# Mutations in a minibinder directed at a BolA family protein

A tryptophan on the last helix of the target, together with a strand leucine, two prolines and a loop alanine, formed a nonpolar site bordered by glutamates. The target was a BolA family transcriptional regulator from a Deltaproteobacteria bacterium, and the binder was a helical protein of 93 residues.

Target sequence: MITPEEIKETLAKVLPASLIETQDLTGGGDHWQVIIVSPAFEGRGLLEQQRMVNDALKEAMNSERIHALTMKLYTPAQWEKLGS

Starting binder sequence: GMLSKKEIRERANKTLKILKENPVTKKLVKRAYVALLYLKYQGEKKGLSEKTMNAFAELYAVFKKVDNFSDELGKEFVQKANEFAQSLIKDLQ

A model of the two together, with the target as the first chain:
């Protein structure tokens, strides 16, 4: 089991100054969706962005505290386009 | 795409106007924060003063608390957003 606070704190260490949203998909604390808007994603392709997130949460995933993780990853520019 | 200095200033002013003219909710704070984050990223390419970078750090320190939103946090966010945006605009004159 993992909390939204631990997910956000862990991700913020590698993705500072970012908006990080979490959703517990099952209510069980083990299936998560993250939505991340981060300047650290600028200039990086989607696979690299996913790797950054997976690497940051590797311990939680390897220990099965996170069983499933889905990601919606955006640069600030991409997020601003969606909001218009 | 890269924004011009003028476009950055115009968007900063628009964000402040929205914060001034609308109820300050958690949703609006999150939207305004990302808008200002984008402008900080764009402005860094033009060169930002230490004052402006520090003002953004203070804005982010407030934003980190957004999941525990209150009217007081909303007022603090608007104050720090204004300080950052005005400093950014001055840097990009």
């Amino acid at each position: 089991m993992i909390t939204p606070e631990e997910i956000k704190e862990t991700l913020a260490k590698v993705l500072p100054a970012s908006l990080i949203e979490t959703q517990d998909l099952t209510g069980g604390g083990d299936h998560w969706q993250v939505i991340i808007v981060s300047p650290a994603f600028e200039g990086r392709g989607l696979l690299e962005q996913q790797r950054m997130v997976n690497d940051a949460l590797k311990e939680a995933m390897n220990s099965e505290r996170i069983h499933a993780l889905t990601m919606k990853l955006y640069t600030p520019a991409q997020w601003e386009k969606l909001g218009s | 795409g890269m924004l011009s200095k003028k476009e950055i200033r115009e968007r900063a002013n628009k964000t402040l106007k929205i914060l001034k003219e609308n109820p300050v909710t958690k949703k609006l704070v999150k939207r305004a924060y990302v808008a200002l984050l984008y402008l900080k990223y764009q402005g860094e390419k033009k060169g930002l003063s230490e004052k402006t970078m520090n003002a953004f750090a203070e804005l982010y320190a407030v934003f980190k608390k957004v999941d525990n939103f209150s009217d007081e946090l909303g007022k603090e966010f608007v104050q720090k957003a204004n300080e950052f945006a005005q400093s950014l605009i001055k840097d990009l004159q």

All structures and effects described here were computed, and none was verified by experiment. Each round mutated the parent sequence, meaning the best binder so far, and was judged against it.

## Round 1: V34A

Binder Val34, on helix 2, rested against target Leu19 and Trp79. V34A was predicted to make a much looser binder and was discarded. No reliable complex emerged, probably because alanine was too small to cover this nonpolar patch.

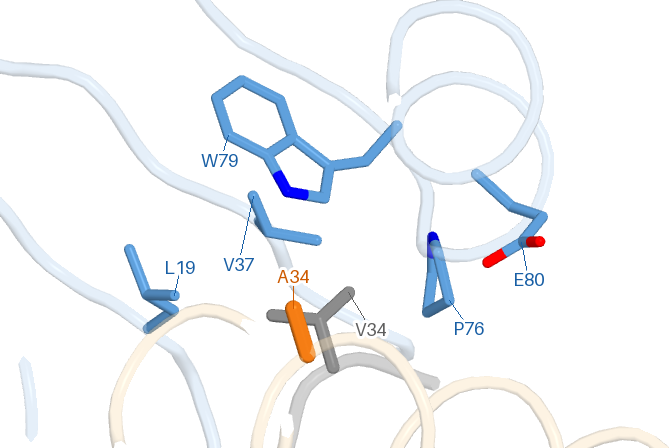
V34A, with the old side chain in gray, the new one in orange, and target residues including Leu19 and Trp79 in blue. In every panel, a dashed line is a polar contact in that particular model; some don't hold up in repeat predictions, and the text doesn't count them.

## Round 2: A35D and F63Y

Binder Ala35 grazed target Glu80, while Phe63, on helix 3, lay against target Leu19. Predicted binding deteriorated sharply after A35D and F63Y, and both were dropped. The binder's placement became uncertain. Repulsion from Glu80 or a hydroxyl beside Leu19 could have been responsible.

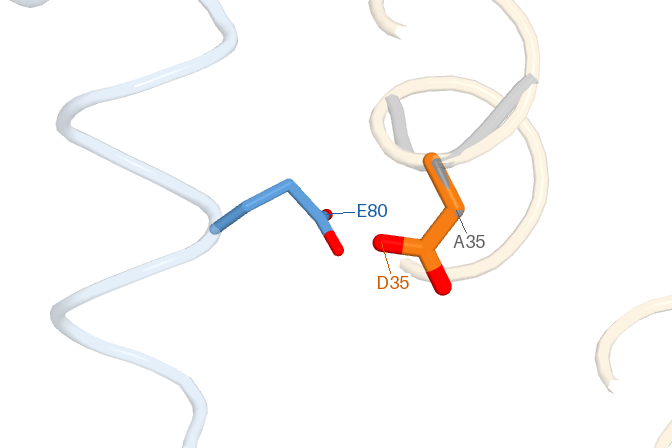
A35D near target Glu80, with the variant superimposed on the parent pose.

## Round 3: Q42E and F63L

Binder Gln42, on helix 2, had no persistent target contact, and Phe63 touched target Leu19. Q42E with F63L rendered the modelled binder much stickier, giving a new parent sequence.

Binder Glu42 found no steady partner, and Leu63 only brushed Leu19. Binder Tyr60 lost its hydrogen bond to the target Ala17 backbone, while binder Asp67 no longer approached target Glu21. Relief of that repulsion may have helped, but neither mutation could be credited alone.

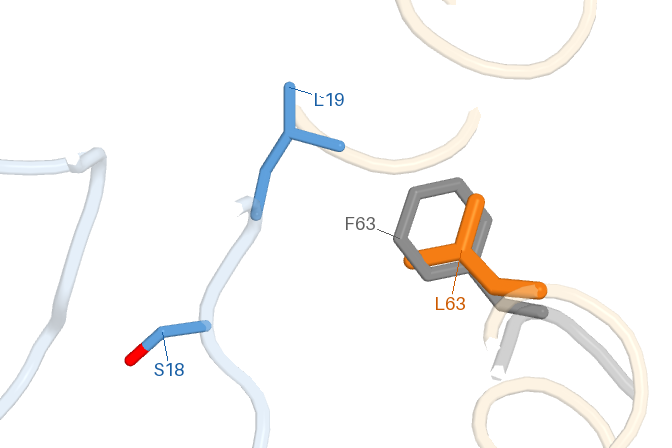
F63L beside target Ser18 and Leu19.

## Round 4: L37I and L63V

Binder Leu37, on helix 2, contacted target Pro39 and Pro76, and Leu63 skimmed target Leu19. L37I with L63V was computed to be strongly affinity-reducing and was rejected. No convincing bound arrangement remained, perhaps because both new side chains branch near the backbone, which helices tend to disfavor.

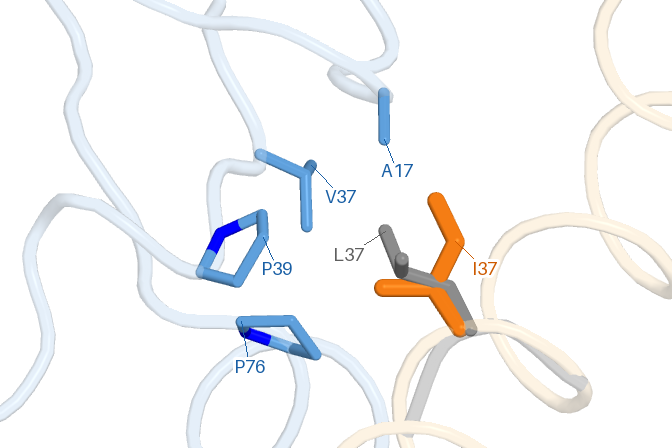
L37I overlaid on the parent pose, with target Ala17, Val37, Pro39 and Pro76.

## Round 5: L37I and Y41R

Binder Leu37 met the same two prolines, and Tyr41, one helical turn along, leaned on target Glu42. With L37I and Y41R, predicted engagement faded markedly, so the parent sequence stood. The complex was poorly defined although arginine could have paired with the glutamate. The recurring L37I was a plausible, unproven cause.

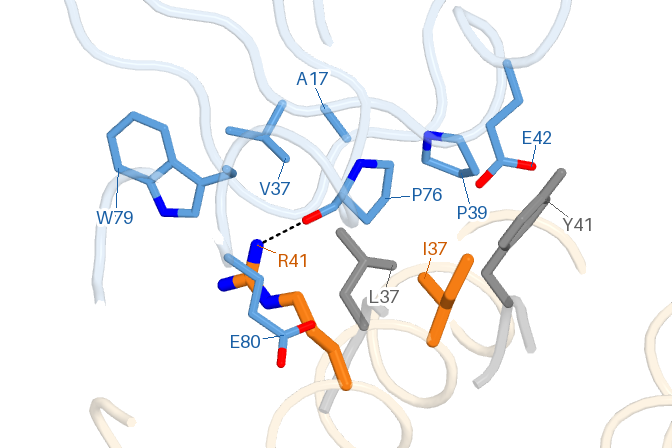
L37I and Y41R among target residues including Pro39, Glu42 and Pro76.

## Round 6: M2P

Binder Met2, in the N-terminal loop, made no lasting contact with the target. M2P gave a far looser binder in the model and was set aside. The variant could not be placed reliably, a result the contacts did not explain.

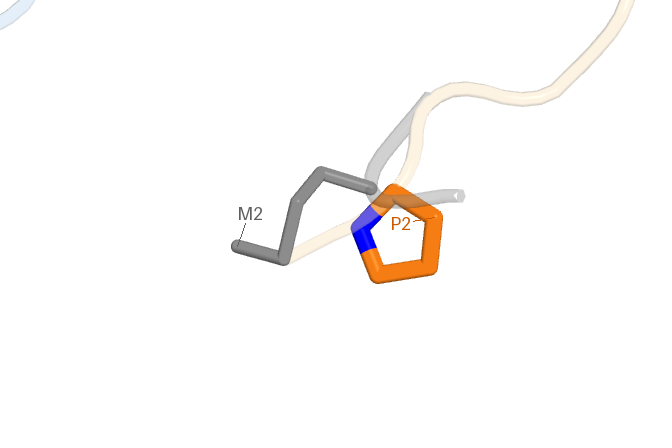
M2P superimposed on the parent pose, with no target residue close enough to draw.

## Round 7: P23K and L39A

Neither binder Pro23, in a loop, nor Leu39, on helix 2, touched the target consistently. Predicted binding improved after P23K and L39A, and both were carried forward.

The new residues also lacked steady contacts. Elsewhere, binder Arg11 gained a salt bridge with target Glu80, and binder Arg31 and Val34 reached target Gly83 and Pro76, respectively, while binder Tyr38 left Glu80. Either mutation might have acted indirectly by adjusting how the helices sat.

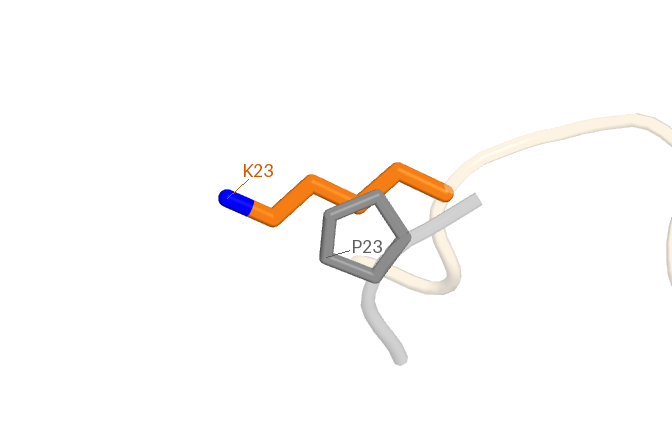
P23K, with no target residue near enough to appear.

## Round 8: Y41E

Binder Tyr41 now lay against target Pro39 and Glu42. Y41E rendered the binder far less sticky in the prediction and was not kept. No dependable pose was found, plausibly because the new carboxylate faced the negative charge of target Glu42.

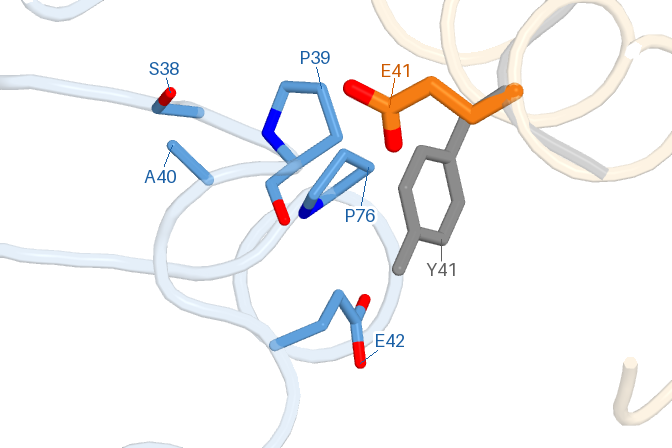
Y41E overlaid on the parent pose, near target Pro39, Ala40 and Glu42.

## Round 9: F56N

Binder Phe56, on helix 3, made only glancing contact with target Ala17. F56N was predicted to be strongly affinity-reducing and was discarded. Asn56 had no stable target contact, and binder Arg31 lost target Gly83. The phenylalanine may have mattered mainly as nonpolar support for the binder's own fold.

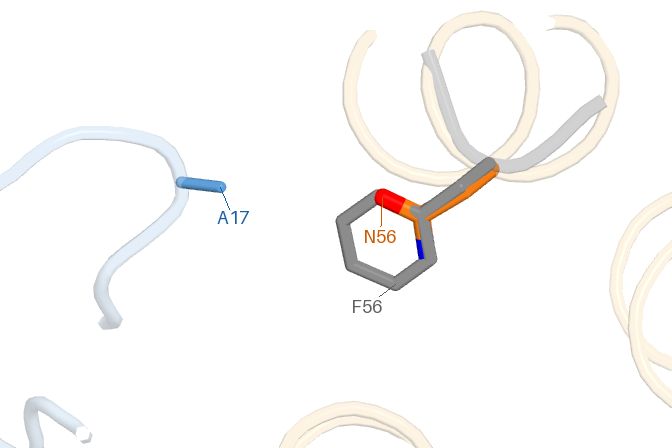
F56N near target Ala17.

## Round 10: V34I

Binder Val34 nestled among target Leu19, Val37, Pro76 and Trp79. The V34I variant's predicted engagement faded, and valine was retained. Isoleucine kept these contacts, but binder Arg31 left target Gly83 and binder Asp67 again neared target Glu21. Taken with V34A, this suggested a space best fitted by valine.

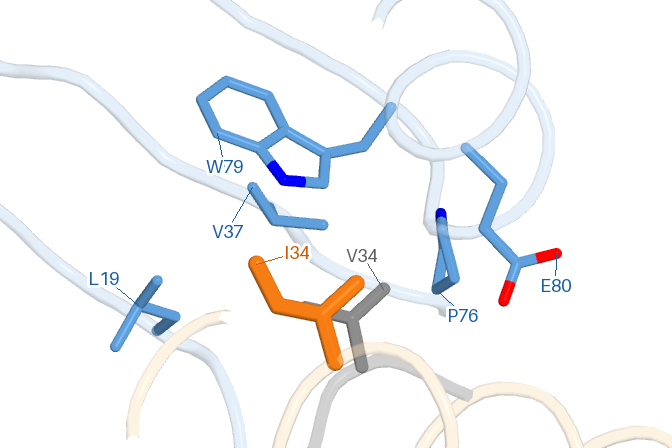
V34I among target Leu19, Val37, Pro76, Trp79 and Glu80.

## Round 11: Y41T

Binder Tyr41 still rested on target Pro39 and Glu42. Y41T was predicted to make a tighter binder and entered the parent sequence.

Threonine touched both residues only lightly. Binder Tyr33 gained packing against target Ala17, and binder Tyr38 against target Glu80. However, binder Arg31 and Val34 lost target Gly83 and Pro76, and the Glu42 residues of the two chains drew close. A small, neutral side chain may have let helix 2 settle without the charge that glutamate or arginine brought to position 41.

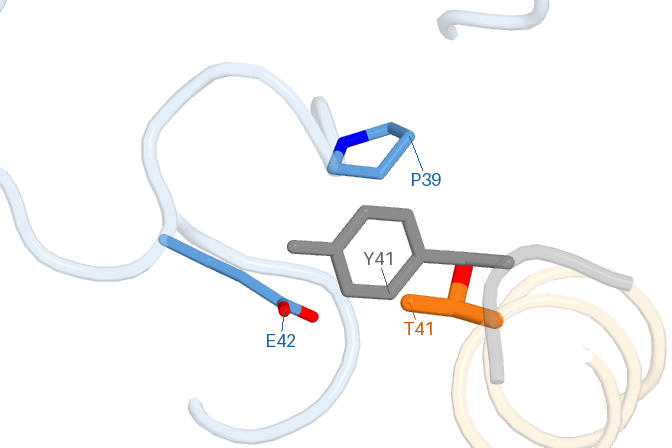
Y41T beside target Pro39 and Glu42.

## Round 12: L37I and Y60T

Binder Leu37 contacted target Ala17, Pro39 and Pro76, and binder Tyr60, on helix 3, also covered Ala17. Computed binding deteriorated greatly after L37I and Y60T, and neither was kept.

Ile37 added target Ser18 to its contacts and binder Thr41 pressed closer to Pro39, but Thr60 lost touch with the target. Binder Tyr33 lost both its hydrogen bond and its packing with Ala17. Disruption around that loop was a likely cause, though either mutation could have produced it.

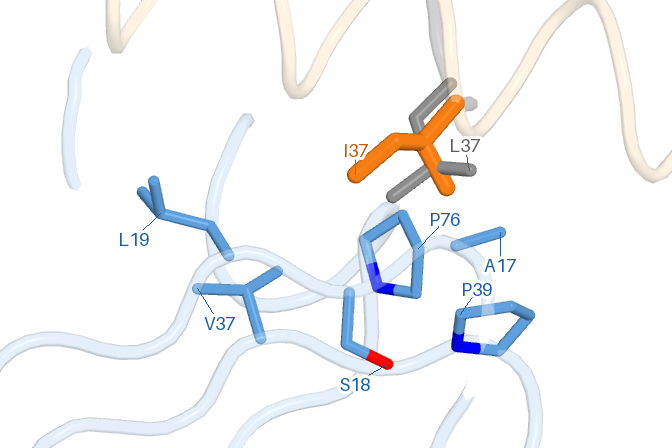
L37I with target residues including Ala17, Ser18, Pro39 and Pro76.

## Round 13: Y33H

Binder Tyr33, on helix 2, lay over target Ala17 and hydrogen-bonded to its backbone. Y33H left the modelled binder much less sticky and was rejected. No clear binding mode survived, presumably because the shorter histidine could not reproduce the reach of the tyrosine hydroxyl.

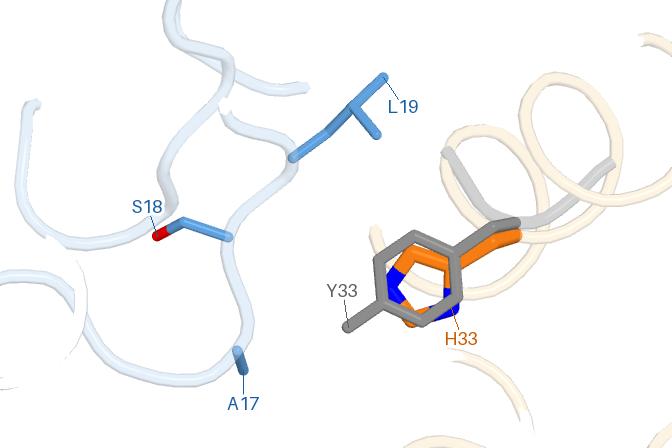
Y33H beside target Ala17, Ser18 and Leu19.

## Round 14: Y38N and K51E

Binder Tyr38, on helix 2, spanned target Pro76, Ala77 and Glu80, whereas Lys51, on binder helix 3, had no regular target partner. Y38N with K51E was computed to be strongly affinity-reducing and was dropped.

Asn38 kept Pro76 and hydrogen-bonded to Glu80 but lost Ala77, and Glu51 formed no steady contact. The hydrogen bond may not have repaid the loss of a broad ring, although the charge reversal could also have contributed.

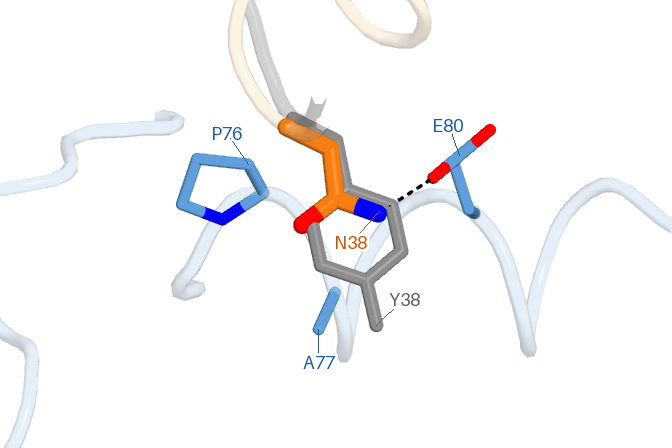
Y38N facing target Pro76, Ala77 and Glu80.

## Round 15: F56R

Binder Phe56 just reached target Ala17. With F56R, predicted engagement faded steeply, leaving the parent sequence unchanged. The bound position became uncertain. As with asparagine, a polar replacement probably disturbed packing within the binder.

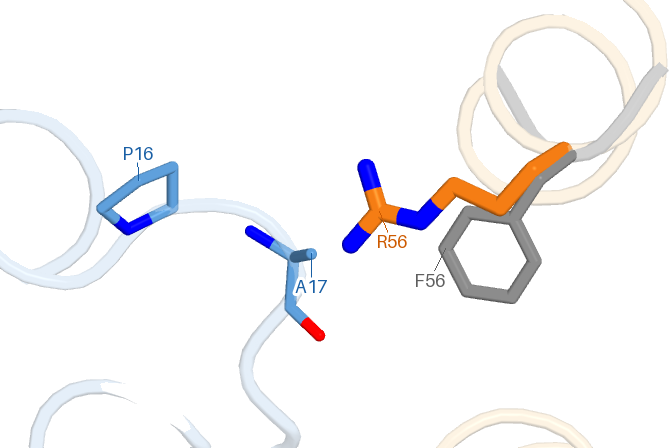
F56R superimposed on the parent pose, near target Pro16 and Ala17.

## Round 16: Y38P

Binder Tyr38 covered target Pro76, Ala77 and Glu80. Y38P was predicted to make a far looser binder and was discarded. No credible complex was obtained. Proline removed the aromatic surface and, lacking a backbone amide hydrogen, probably distorted helix 2.

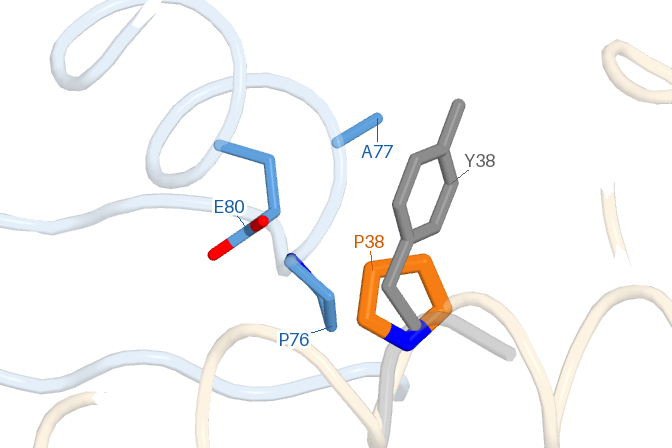
Y38P overlaid on the parent pose, with target Pro76, Ala77 and Glu80.

## Round 17: K30L

Binder Lys30, on helix 2, lay along target Leu19 and Glu21 and formed a salt bridge with the latter. Predicted binding deteriorated after K30L, so lysine stayed.

Leucine scarcely reached either residue. Binder Thr41 gained packing on target Pro39, but binder Tyr33 lost its packing on target Ala17, and binder Asp67 approached Glu21. Lysine likely suited this position by offering both a long aliphatic stem and a countercharge.

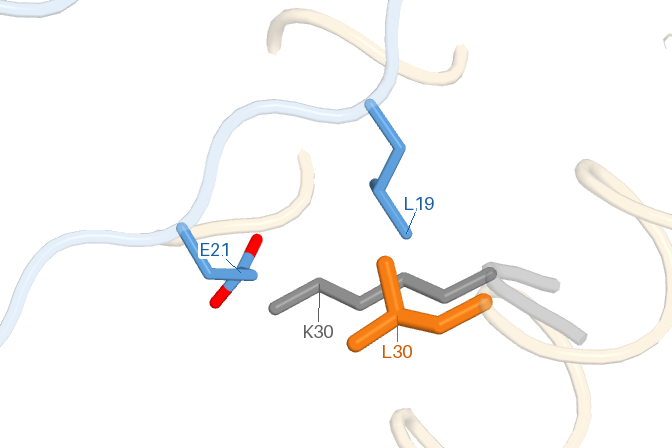
K30L beside target Leu19 and Glu21.

## The resulting design and the target's preferences

The best design came from round 11 and carried P23K, L39A, Y41T, Q42E and F63L. Its predicted binding was far better than that of the starting binder, and its interface was modelled with confidence.

Final binder sequence: GMLSKKEIRERANKTLKILKENKVTKKLVKRAYVALLYAKTEGEKKGLSEKTMNAFAELYAVLKKVDNFSDELGKEFVQKANEFAQSLIKDLQ

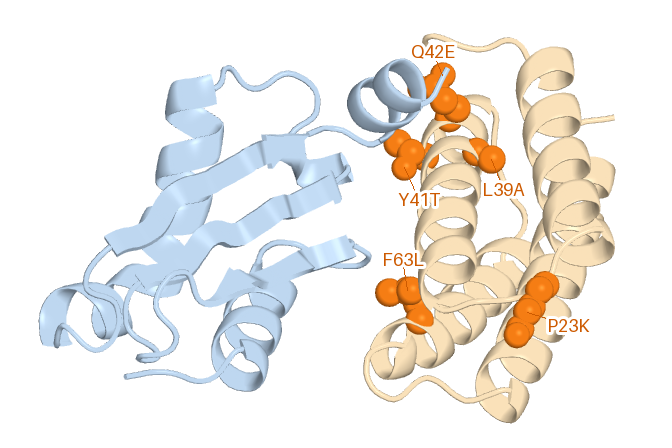
The whole final complex, with the target in pale blue, the binder in pale orange and side chains that differ from the start as orange spheres.

The predictions favored an interface carried by binder helix 2. They preferred valine at position 34, against target Leu19, Val37 and Trp79, over a smaller or larger residue. They also favored tyrosine at 33 for the target Ala17 backbone, tyrosine at 38 across target Pro76, Ala77 and Glu80, and a small, neutral threonine at 41. Leucine appeared preferable at 37 and 63, although neither position was mutated alone.

Around this center, the modelled binder paired Lys30, Arg11, Lys45 and Asp67 with target Glu21, Glu80, Glu42 and Lys8, respectively, though only Lys30 was tested. The predictions favored keeping binder Phe56 and, less certainly, Tyr60. They argued against acid at binder position 41, proline at 2 or 38, polar residues at 56, and loss of the positive charge facing target Glu21.